# Fitting an antibody to a surface of charges, oily patches and open backbone

How does an antibody grip a surface where charged side chains, oily patches and exposed backbone lie side by side? Polar groups need new partners when they lose their water, while nonpolar ones need a close fit. That is the problem posed by this site on a cytoplasmic protein from Betaproteobacteria.

Target sequence: MNKYRLQIWQYDRLWGSFESEGPQAKFAIQDMHHRLPAEQGFQFKLFIARDEKRIIESGPAGIRLLAAEVLYEEMAWPLLIHQPA

Starting antibody Fv: VH: DVQLQESGPSLVKPSQTLSLTCSVTGDSVTRPDLSWIRKFPGNRLEYMGFVYYDGNIYYNPSLKSRISITRDTSKNQYYLDLNSVTTEDTATYYCANLGGVYWGQGTLVTVSA VL: DIVLTQSPATLSVTPGNSVSLSCRASQSVDDYLHWYQQKSHESPRLLIKYASELVSGIPSRFSGSGSGTDFTLSINSVETEDFGMYFCQQNITVLLTFGGGTKLEIK

This is the structural model for those sequences.
Amino acid sequence: MNKYRLQIWQYDRLWGSFESEGPQAKFAIQDMHHRLPAEQGFQFKLFIARDEKRIIESGPAGIRLLAAEVLYEEMAWPLLIHQPA
Amino acid sequence: DVQLQESGPSLVKPSQTLSLTCSVTGDSVTRPDLSWIRKFPGNRLEYMGFVYYDGNIYYNPSLKSRISITRDTSKNQYYLDLNSVTTEDTATYYCANLGGVYWGQGTLVTVSA
Amino acid sequence: DIVLTQSPATLSVTPGNSVSLSCRASQSVDDYLHWYQQKSHESPRLLIKYASELVSGIPSRFSGSGSGTDFTLSINSVETEDFGMYFCQQNITVLLTFGGGTKLEIK
């Protein structure tokens, strides 16, 4: 399952981000895009999680996960929007 | 509907800058984008880069030191500059939207002394 | 870079027969894989988007399948106008790449 991050800007100011994963993630991102029209100044950058950086500690009790960082890569926007099958 | 048309010289000398224009006509689009693609002899296609509606530009890393994509939104024109060309830059150059639905007819640029 | 490897490089077929063209990605592209046709002296034409979605106006004899790294373009009952080059293309990131192409030619 892919994890997506949609950054939302209005009139060049960052509004925030929307993260979605699971089978409906593409639809949810498409729906956000539809509900926030360009005529009202909304702009988007879309990212997909392609990798994960993990920091681990190895010790007498075994391996412990200290941190996990999702590594996002930017996607080209127009080709993401598609109709559900 | 949207129509795209490439224009510029068909012959460029080595070490010069290849400069092309893509003119866009037809119905307006709220979030326009434009990409440049080239086809080499032997039928290999290469994305060169694109400009997104907000002005962000993305280049193929193999061309990053030589390529410039710009636009004039008032004229609905997009520009490609490729510096320091060699004969290996001989190709048919296309402009297209990112969705791949609209393409120009292509223009052959030959790089030759 | 995500490398798309198309096979075979050339495919000879008698009209009326069916064919399948392969595209293999060096890393997963999920369903962000698209197919183009390019005939001699024409610009590329988008046939299939998102691995399997037939583009409006494209004949139903074209179909696509696959996800992740292995993709197939199928042409049922090839017609004489189908001869030409076929390219796969991925856009899972902003670094867009094409496959090397498959030439479909008359046997």

All structures and binding effects here are computed rather than measured, and they may be mistaken. Antibody residues are labelled heavy or light and numbered sequentially along each chain; unlabelled residues belong to the target. Each candidate is compared with the working design, the best so far.

## Light D30->T

Q: Would light D30->T strengthen the antibody's grip?

A: No, predicted binding stays roughly where it was. This CDR-L1 position trades a hydrogen bond to N2 for packing against the same residue, apparently an even exchange. The edit is set aside.

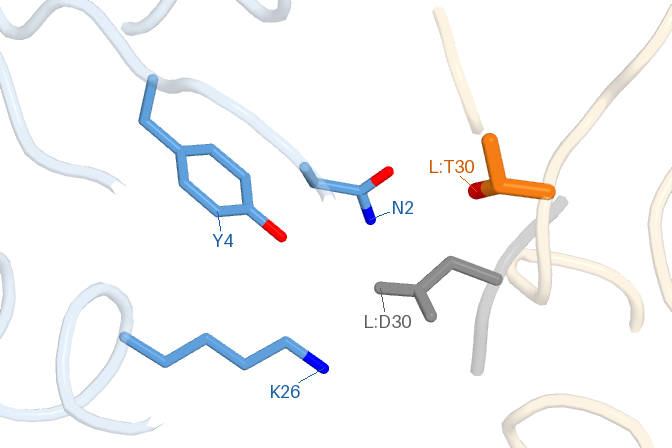
Light D30->T, with the old side chain gray, the new one orange, and target N2, Y4 and K26 blue. In every panel, a dashed line is a polar contact in that particular model; the text goes by what most predictions agree on, which may be fewer bonds.

## Heavy T30->S, R31->S, D54->Y and G99->A

Q: Do these edits raise, lower or preserve binding?

A: They raise predicted binding, and all enter the working design. In CDR-H2, heavy D54 only grazes Q43, whereas tyrosine lies against Q43 and F44 and hydrogen-bonds to the F44 backbone. Heavy A99 adds a methyl group against L79.

Neither new serine holds a lasting contact, so heavy R31's interactions with H33, A38, F42 and F44 are lost. The new packing plausibly outweighs that, though no edit can take sole credit.

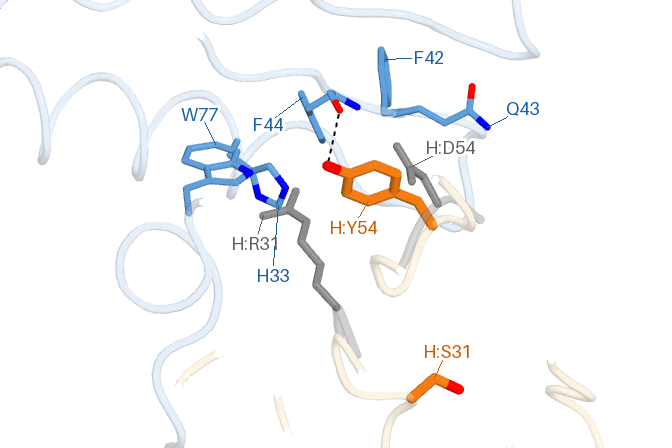
Heavy D54->Y and R31->S near target H33, F42, Q43 and F44, with the old antibody laid onto the new pose.

## Heavy L98->G

Q: Is the antibody improved by heavy L98->G?

A: It appears not; predicted binding worsens. This CDR-H3 leucine rests against P78, and glycine has no side chain to replace it. Light V94 gains contact with A76, but that seems too little to repay the lost nonpolar fit. The leucine stays.

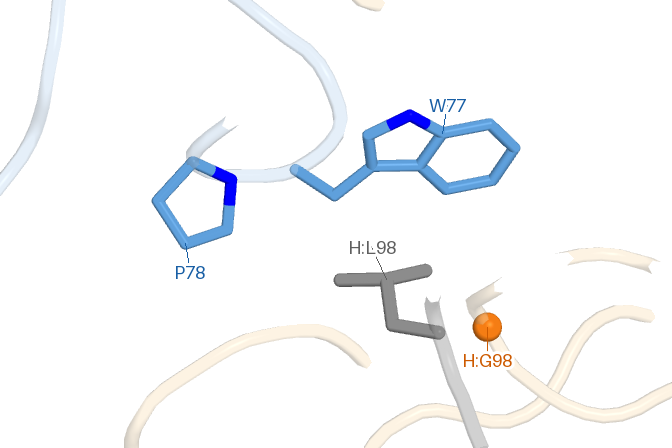
Heavy L98->G beside target W77 and P78.

## Heavy Y58->D and Y102->R, light H34->W

Q: Would this combination tighten the grip?

A: No, the predicted grip is far weaker, and the edits are dropped. No reliable bound structure emerges, so only the old contacts offer clues. Heavy Y58 packs against and hydrogen-bonds to E74, which an aspartate might repel. Heavy Y102 and light H34 merely brush P84 and L79, respectively.

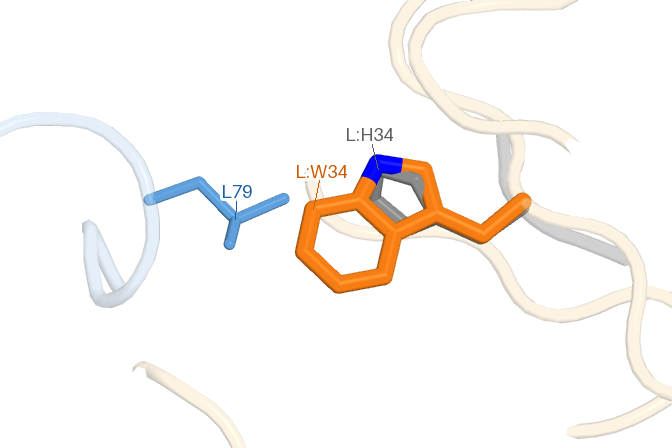
Light H34->W near target L79, with the candidate laid onto the working design's pose.

## Heavy Y53->S and Y54->D, light I92->L and T93->N

Q: Does binding rise, fall or hold with these edits?

A: It is predicted to fall, so none is kept. Heavy S53 loses the tyrosine's hydrogen bond to H33 and its packing against H33, A38 and H82. Heavy D54 engages Q43 but lets go of F44.

In CDR-L3, light L92 keeps R50 but loses I48, while light N93 adds a hydrogen bond to E73. The new polar contacts probably cannot replace so much packing.

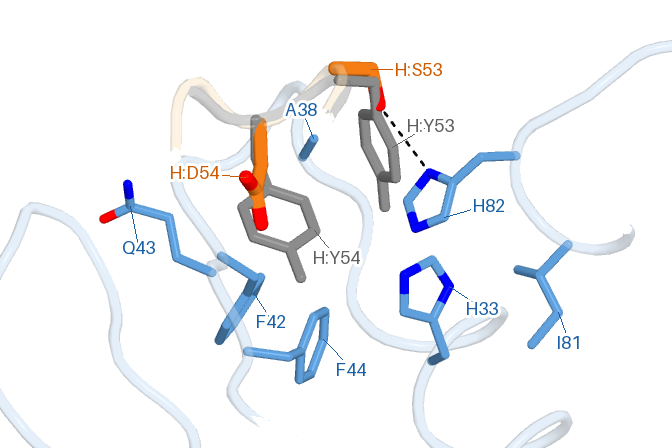
Heavy Y54->D and Y53->S among target H33, A38, Q43, F44 and H82.

## Heavy D27->N and P32->I, light D30->T

Q: Do these edits make a better binder?

A: It appears so; predicted binding improves, and all carry forward. Neither CDR-H1 position holds the target before or after, and light 30 only shifts a glancing contact from I48 to N2.

Elsewhere, heavy D33 gains a hydrogen bond to the L79 backbone and heavy Y53 settles against L79, while some other packing disappears. The heavy edits may reshape their loop, but direct contacts do not explain the gain.

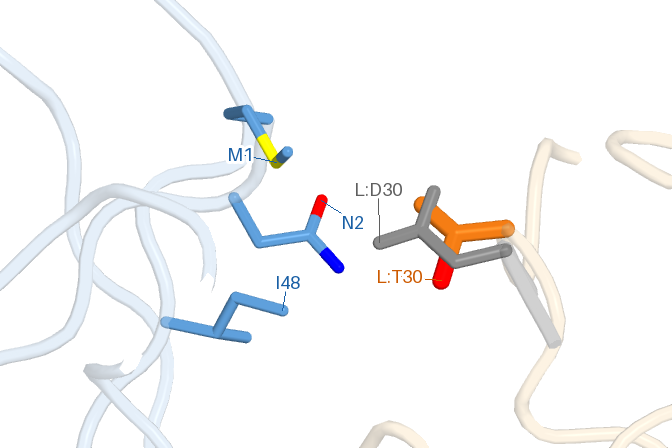
Light D30->T with target M1, N2 and I48.

## Light S28->N

Q: Would light S28->N strengthen the hold on the target?

A: No, computed binding is about the same, and serine stays. Either residue hydrogen-bonds to R50 through its own backbone, which may be why the swap matters little.

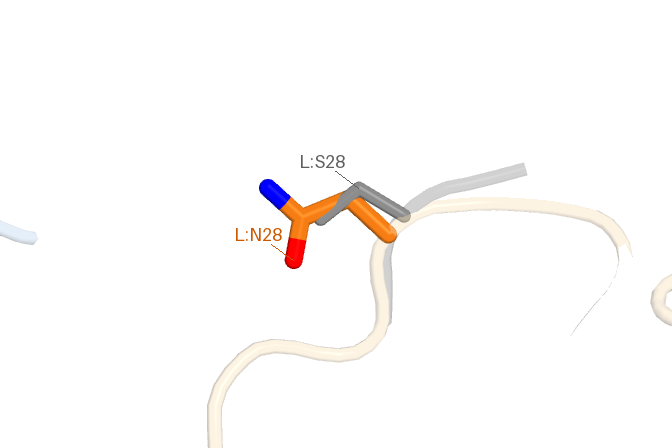
Light S28->N, with no target residue close enough to be drawn.

## Heavy Y54->D, light T93->N and V94->T

Q: Does this set raise, lower or preserve binding?

A: It lowers predicted binding sharply and is discarded. Heavy D54 only skims Q43 and F44, losing the tyrosine's packing and hydrogen bond. Light T94 still lies against E74 and M75 but loses the backbone pairing with E74. Light N93 gains hydrogen bonds to E73 and the A76 backbone, apparently without covering those losses.

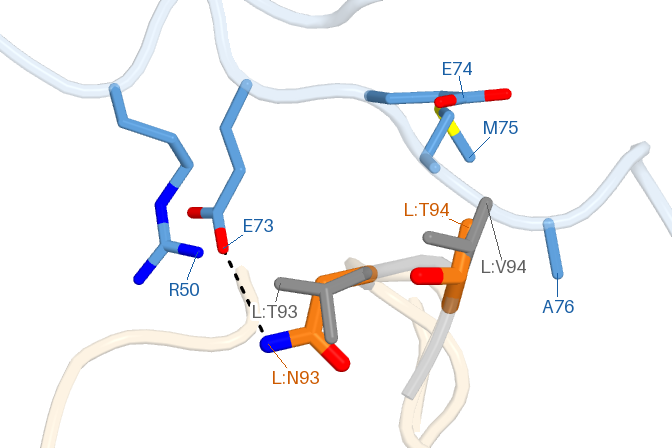
Light T93->N and V94->T beside target E73, E74, M75 and A76.

## Heavy V29->I, F50->L, Y53->F and A99->M

Q: Is the antibody improved by these nonpolar replacements?

A: It appears not; predicted binding is far worse, and none is adopted. In the working design, heavy V29 meets Q83 and P84, heavy F50 meets A76, heavy A99 meets L80, and heavy Y53 nestles among H33, A38, L79 and H82. Reshaping them all may spoil the fit, but the candidate's placement is too uncertain to tell.

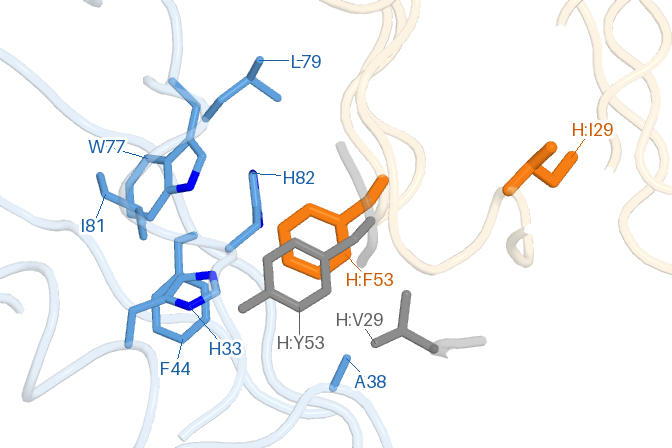
Heavy Y53->F and V29->I with target H33, A38, L79 and H82.

## Heavy V29->T, Y54->N and N56->W, light V94->L

Q: Would these edits give a firmer grip?

A: No, the modelled grip weakens, and the working design stands. Heavy T29 releases Q83 and P84, and heavy N54 keeps Q43 but loses F44. Heavy W56 spreads over W9, Q43, F44 and K45, at the cost of hydrogen bonds to Q43 and the F44 backbone. Light L94 keeps its contacts and adds A76. Extra bulk seems a poor substitute for the lost interactions.

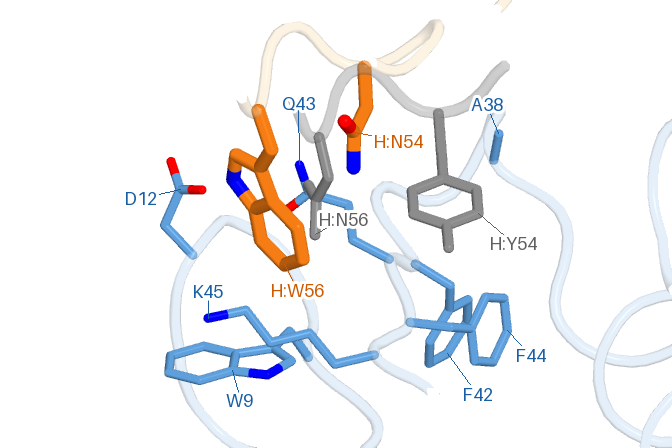
Heavy N56->W and Y54->N near target W9, Q43, F44 and K45.

## Light T93->H

Q: Does light T93->H raise, lower or preserve binding?

A: It raises predicted binding and joins the working design. Threonine packs against E73, whereas histidine only brushes the stretch from E73 to A76. The benefit may be indirect: nearby light N91 now pairs its backbone with that of A76, and light T30 settles against N2.

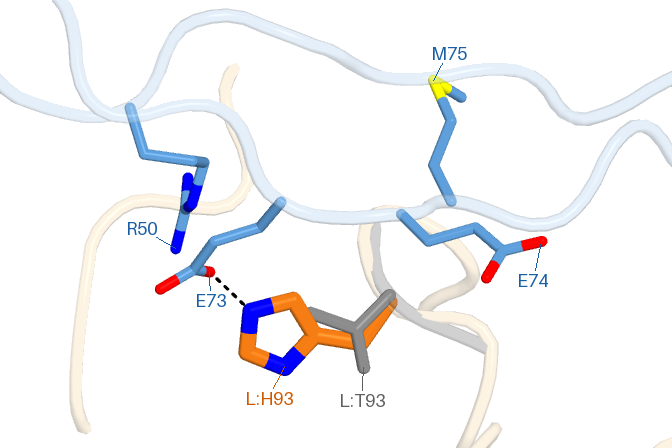
Light T93->H beside target R50, E73, E74 and M75.

## Heavy Y58->F and N97->F, light I92->A and V94->F

Q: Is this candidate a better binder?

A: It appears not; predicted binding drops steeply, and the edits are left behind. With no dependable complex, the causes are guesses. Heavy F58 lacks a hydroxyl to offer E74, light A92 has less reach toward I48 and R50, and light F94 may crowd E74 and M75. Heavy N97 has no stable target contact to lose.

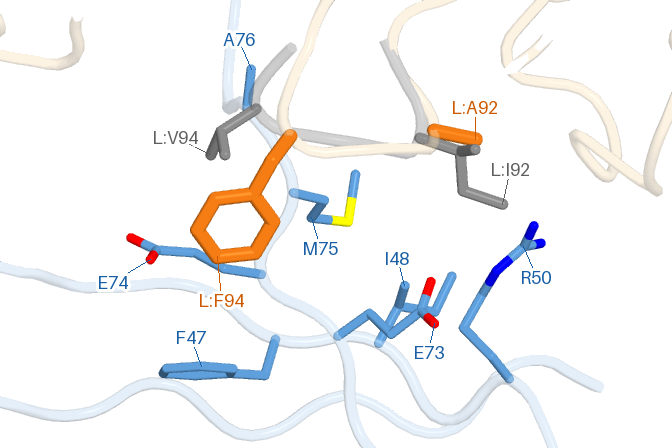
Light V94->F and I92->A, overlaid on the working design's pose near target I48, R50, E74 and M75.

## Heavy N27->D, S30->G, Y54->H and L98->R

Q: Would these heavy edits strengthen binding?

A: No, predicted binding is much weaker, so they are rejected. The antibody cannot be placed with confidence. Heavy R98 would put a charge where leucine covers nonpolar P78, and heavy H54 may not reproduce tyrosine's fit against Q43 and F44. Heavy N27 and S30 have no lasting hold on the target.

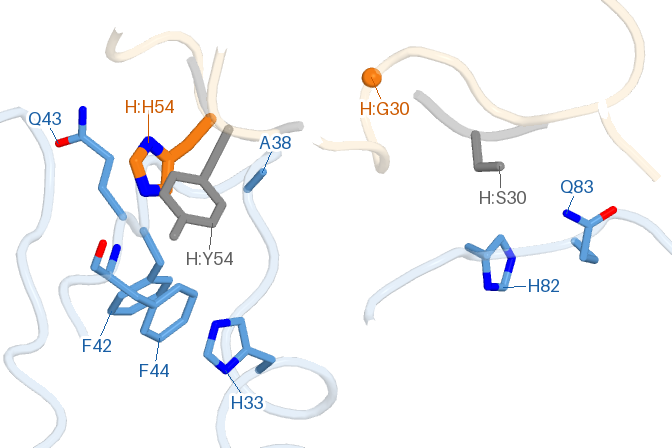
Heavy Y54->H and S30->G, overlaid on the working design's pose near target H33, A38, Q43 and F44.

## Heavy L98->F and Y102->Q, light N91->E

Q: Does binding rise, fall or hold with this combination?

A: It falls a long way in the prediction, and nothing is kept. Light E91 contacts L79 instead of hydrogen-bonding to the A76 backbone. Heavy F98 retains P78 and adds A76, while heavy Q102 loses a faint contact with Q83. The antibody also shifts and heavy Y58 loses E74, suggesting that the damage extends beyond the edited positions.

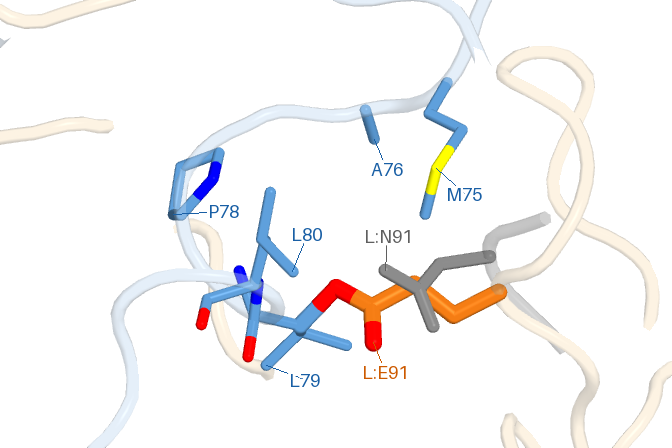
Light N91->E among target M75, A76, P78, L79 and L80.

## Heavy Y58->W and Y102->W, light S28->T and Y50->R

Q: Is the antibody improved by these edits?

A: It appears not; predicted binding worsens greatly, and the working design is unchanged. No trustworthy pose shows why. Heavy W58 removes the hydroxyl suited to E74, and light R50 could bring positive charge near K26, which the original tyrosine grazes. Heavy Y102 only skims Q83, and light S28 binds target R50 through its backbone, making those edits less obvious suspects.

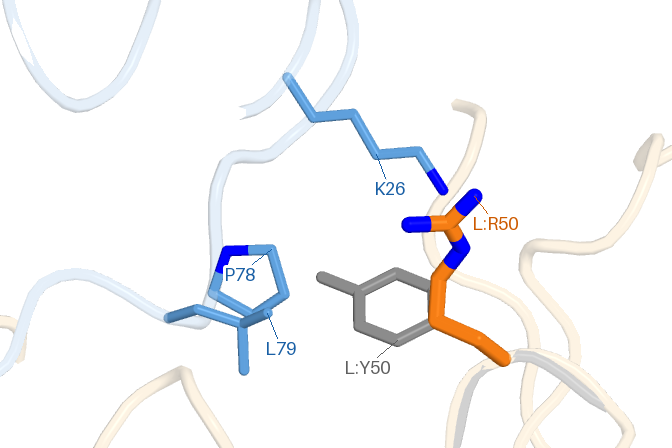
Light Y50->R, overlaid on the working design's pose near target K26, P78 and L79.

## The resulting design and what the target wants

The best design overall is the candidate that adds light T93->H. It also carries light D30->T and heavy D27->N, T30->S, R31->S, P32->I, D54->Y and G99->A, and its predicted binding is far better than the starting antibody's.

Final sequences: VH: DVQLQESGPSLVKPSQTLSLTCSVTGNSVSSIDLSWIRKFPGNRLEYMGFVYYYGNIYYNPSLKSRISITRDTSKNQYYLDLNSVTTEDTATYYCANLAGVYWGQGTLVTVSA VL: DIVLTQSPATLSVTPGNSVSLSCRASQSVTDYLHWYQQKSHESPRLLIKYASELVSGIPSRFSGSGSGTDFTLSINSVETEDFGMYFCQQNIHVLLTFGGGTKLEIK

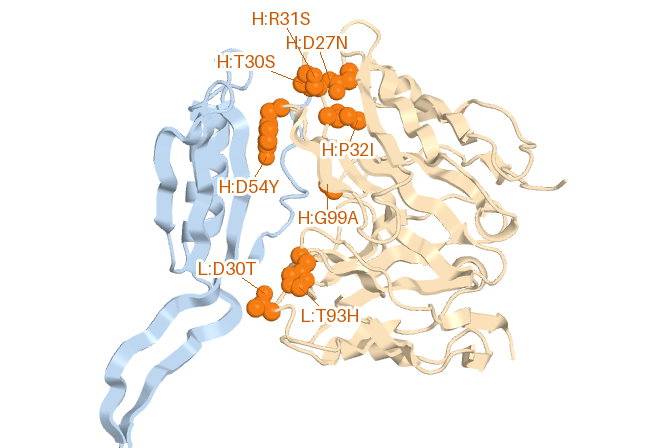
The final complex, with the target pale blue, the antibody pale orange and side chains that differ from the start as orange spheres.

On the heavy chain, the predictions favor CDR-H2 tyrosines, which can both pack and hydrogen-bond. Heavy Y53 covers H33 and A38, heavy Y54 meets Q43 and F44, and heavy Y58 holds E74, although that evidence comes from combined edits. A single edit supports nonpolar heavy L98 against P78.

On the light chain, they favor backbone pairing from light N91 to A76 and from light V94 to E74, with branched, nonpolar light I92 against I48 and R50, and histidine over threonine at light 93. The light D31 salt bridge to K26 and the light Y32 hydrogen bond to Y4 appear in both the starting and final models, but neither position is tested.

The predictions argue against stripping away these tyrosines or heavy L98 and, more tentatively, against placing charges at packed positions or trading backbone hydrogen bonds for bulk. They favor a binder that covers the target's nonpolar patches while keeping its exposed backbone paired.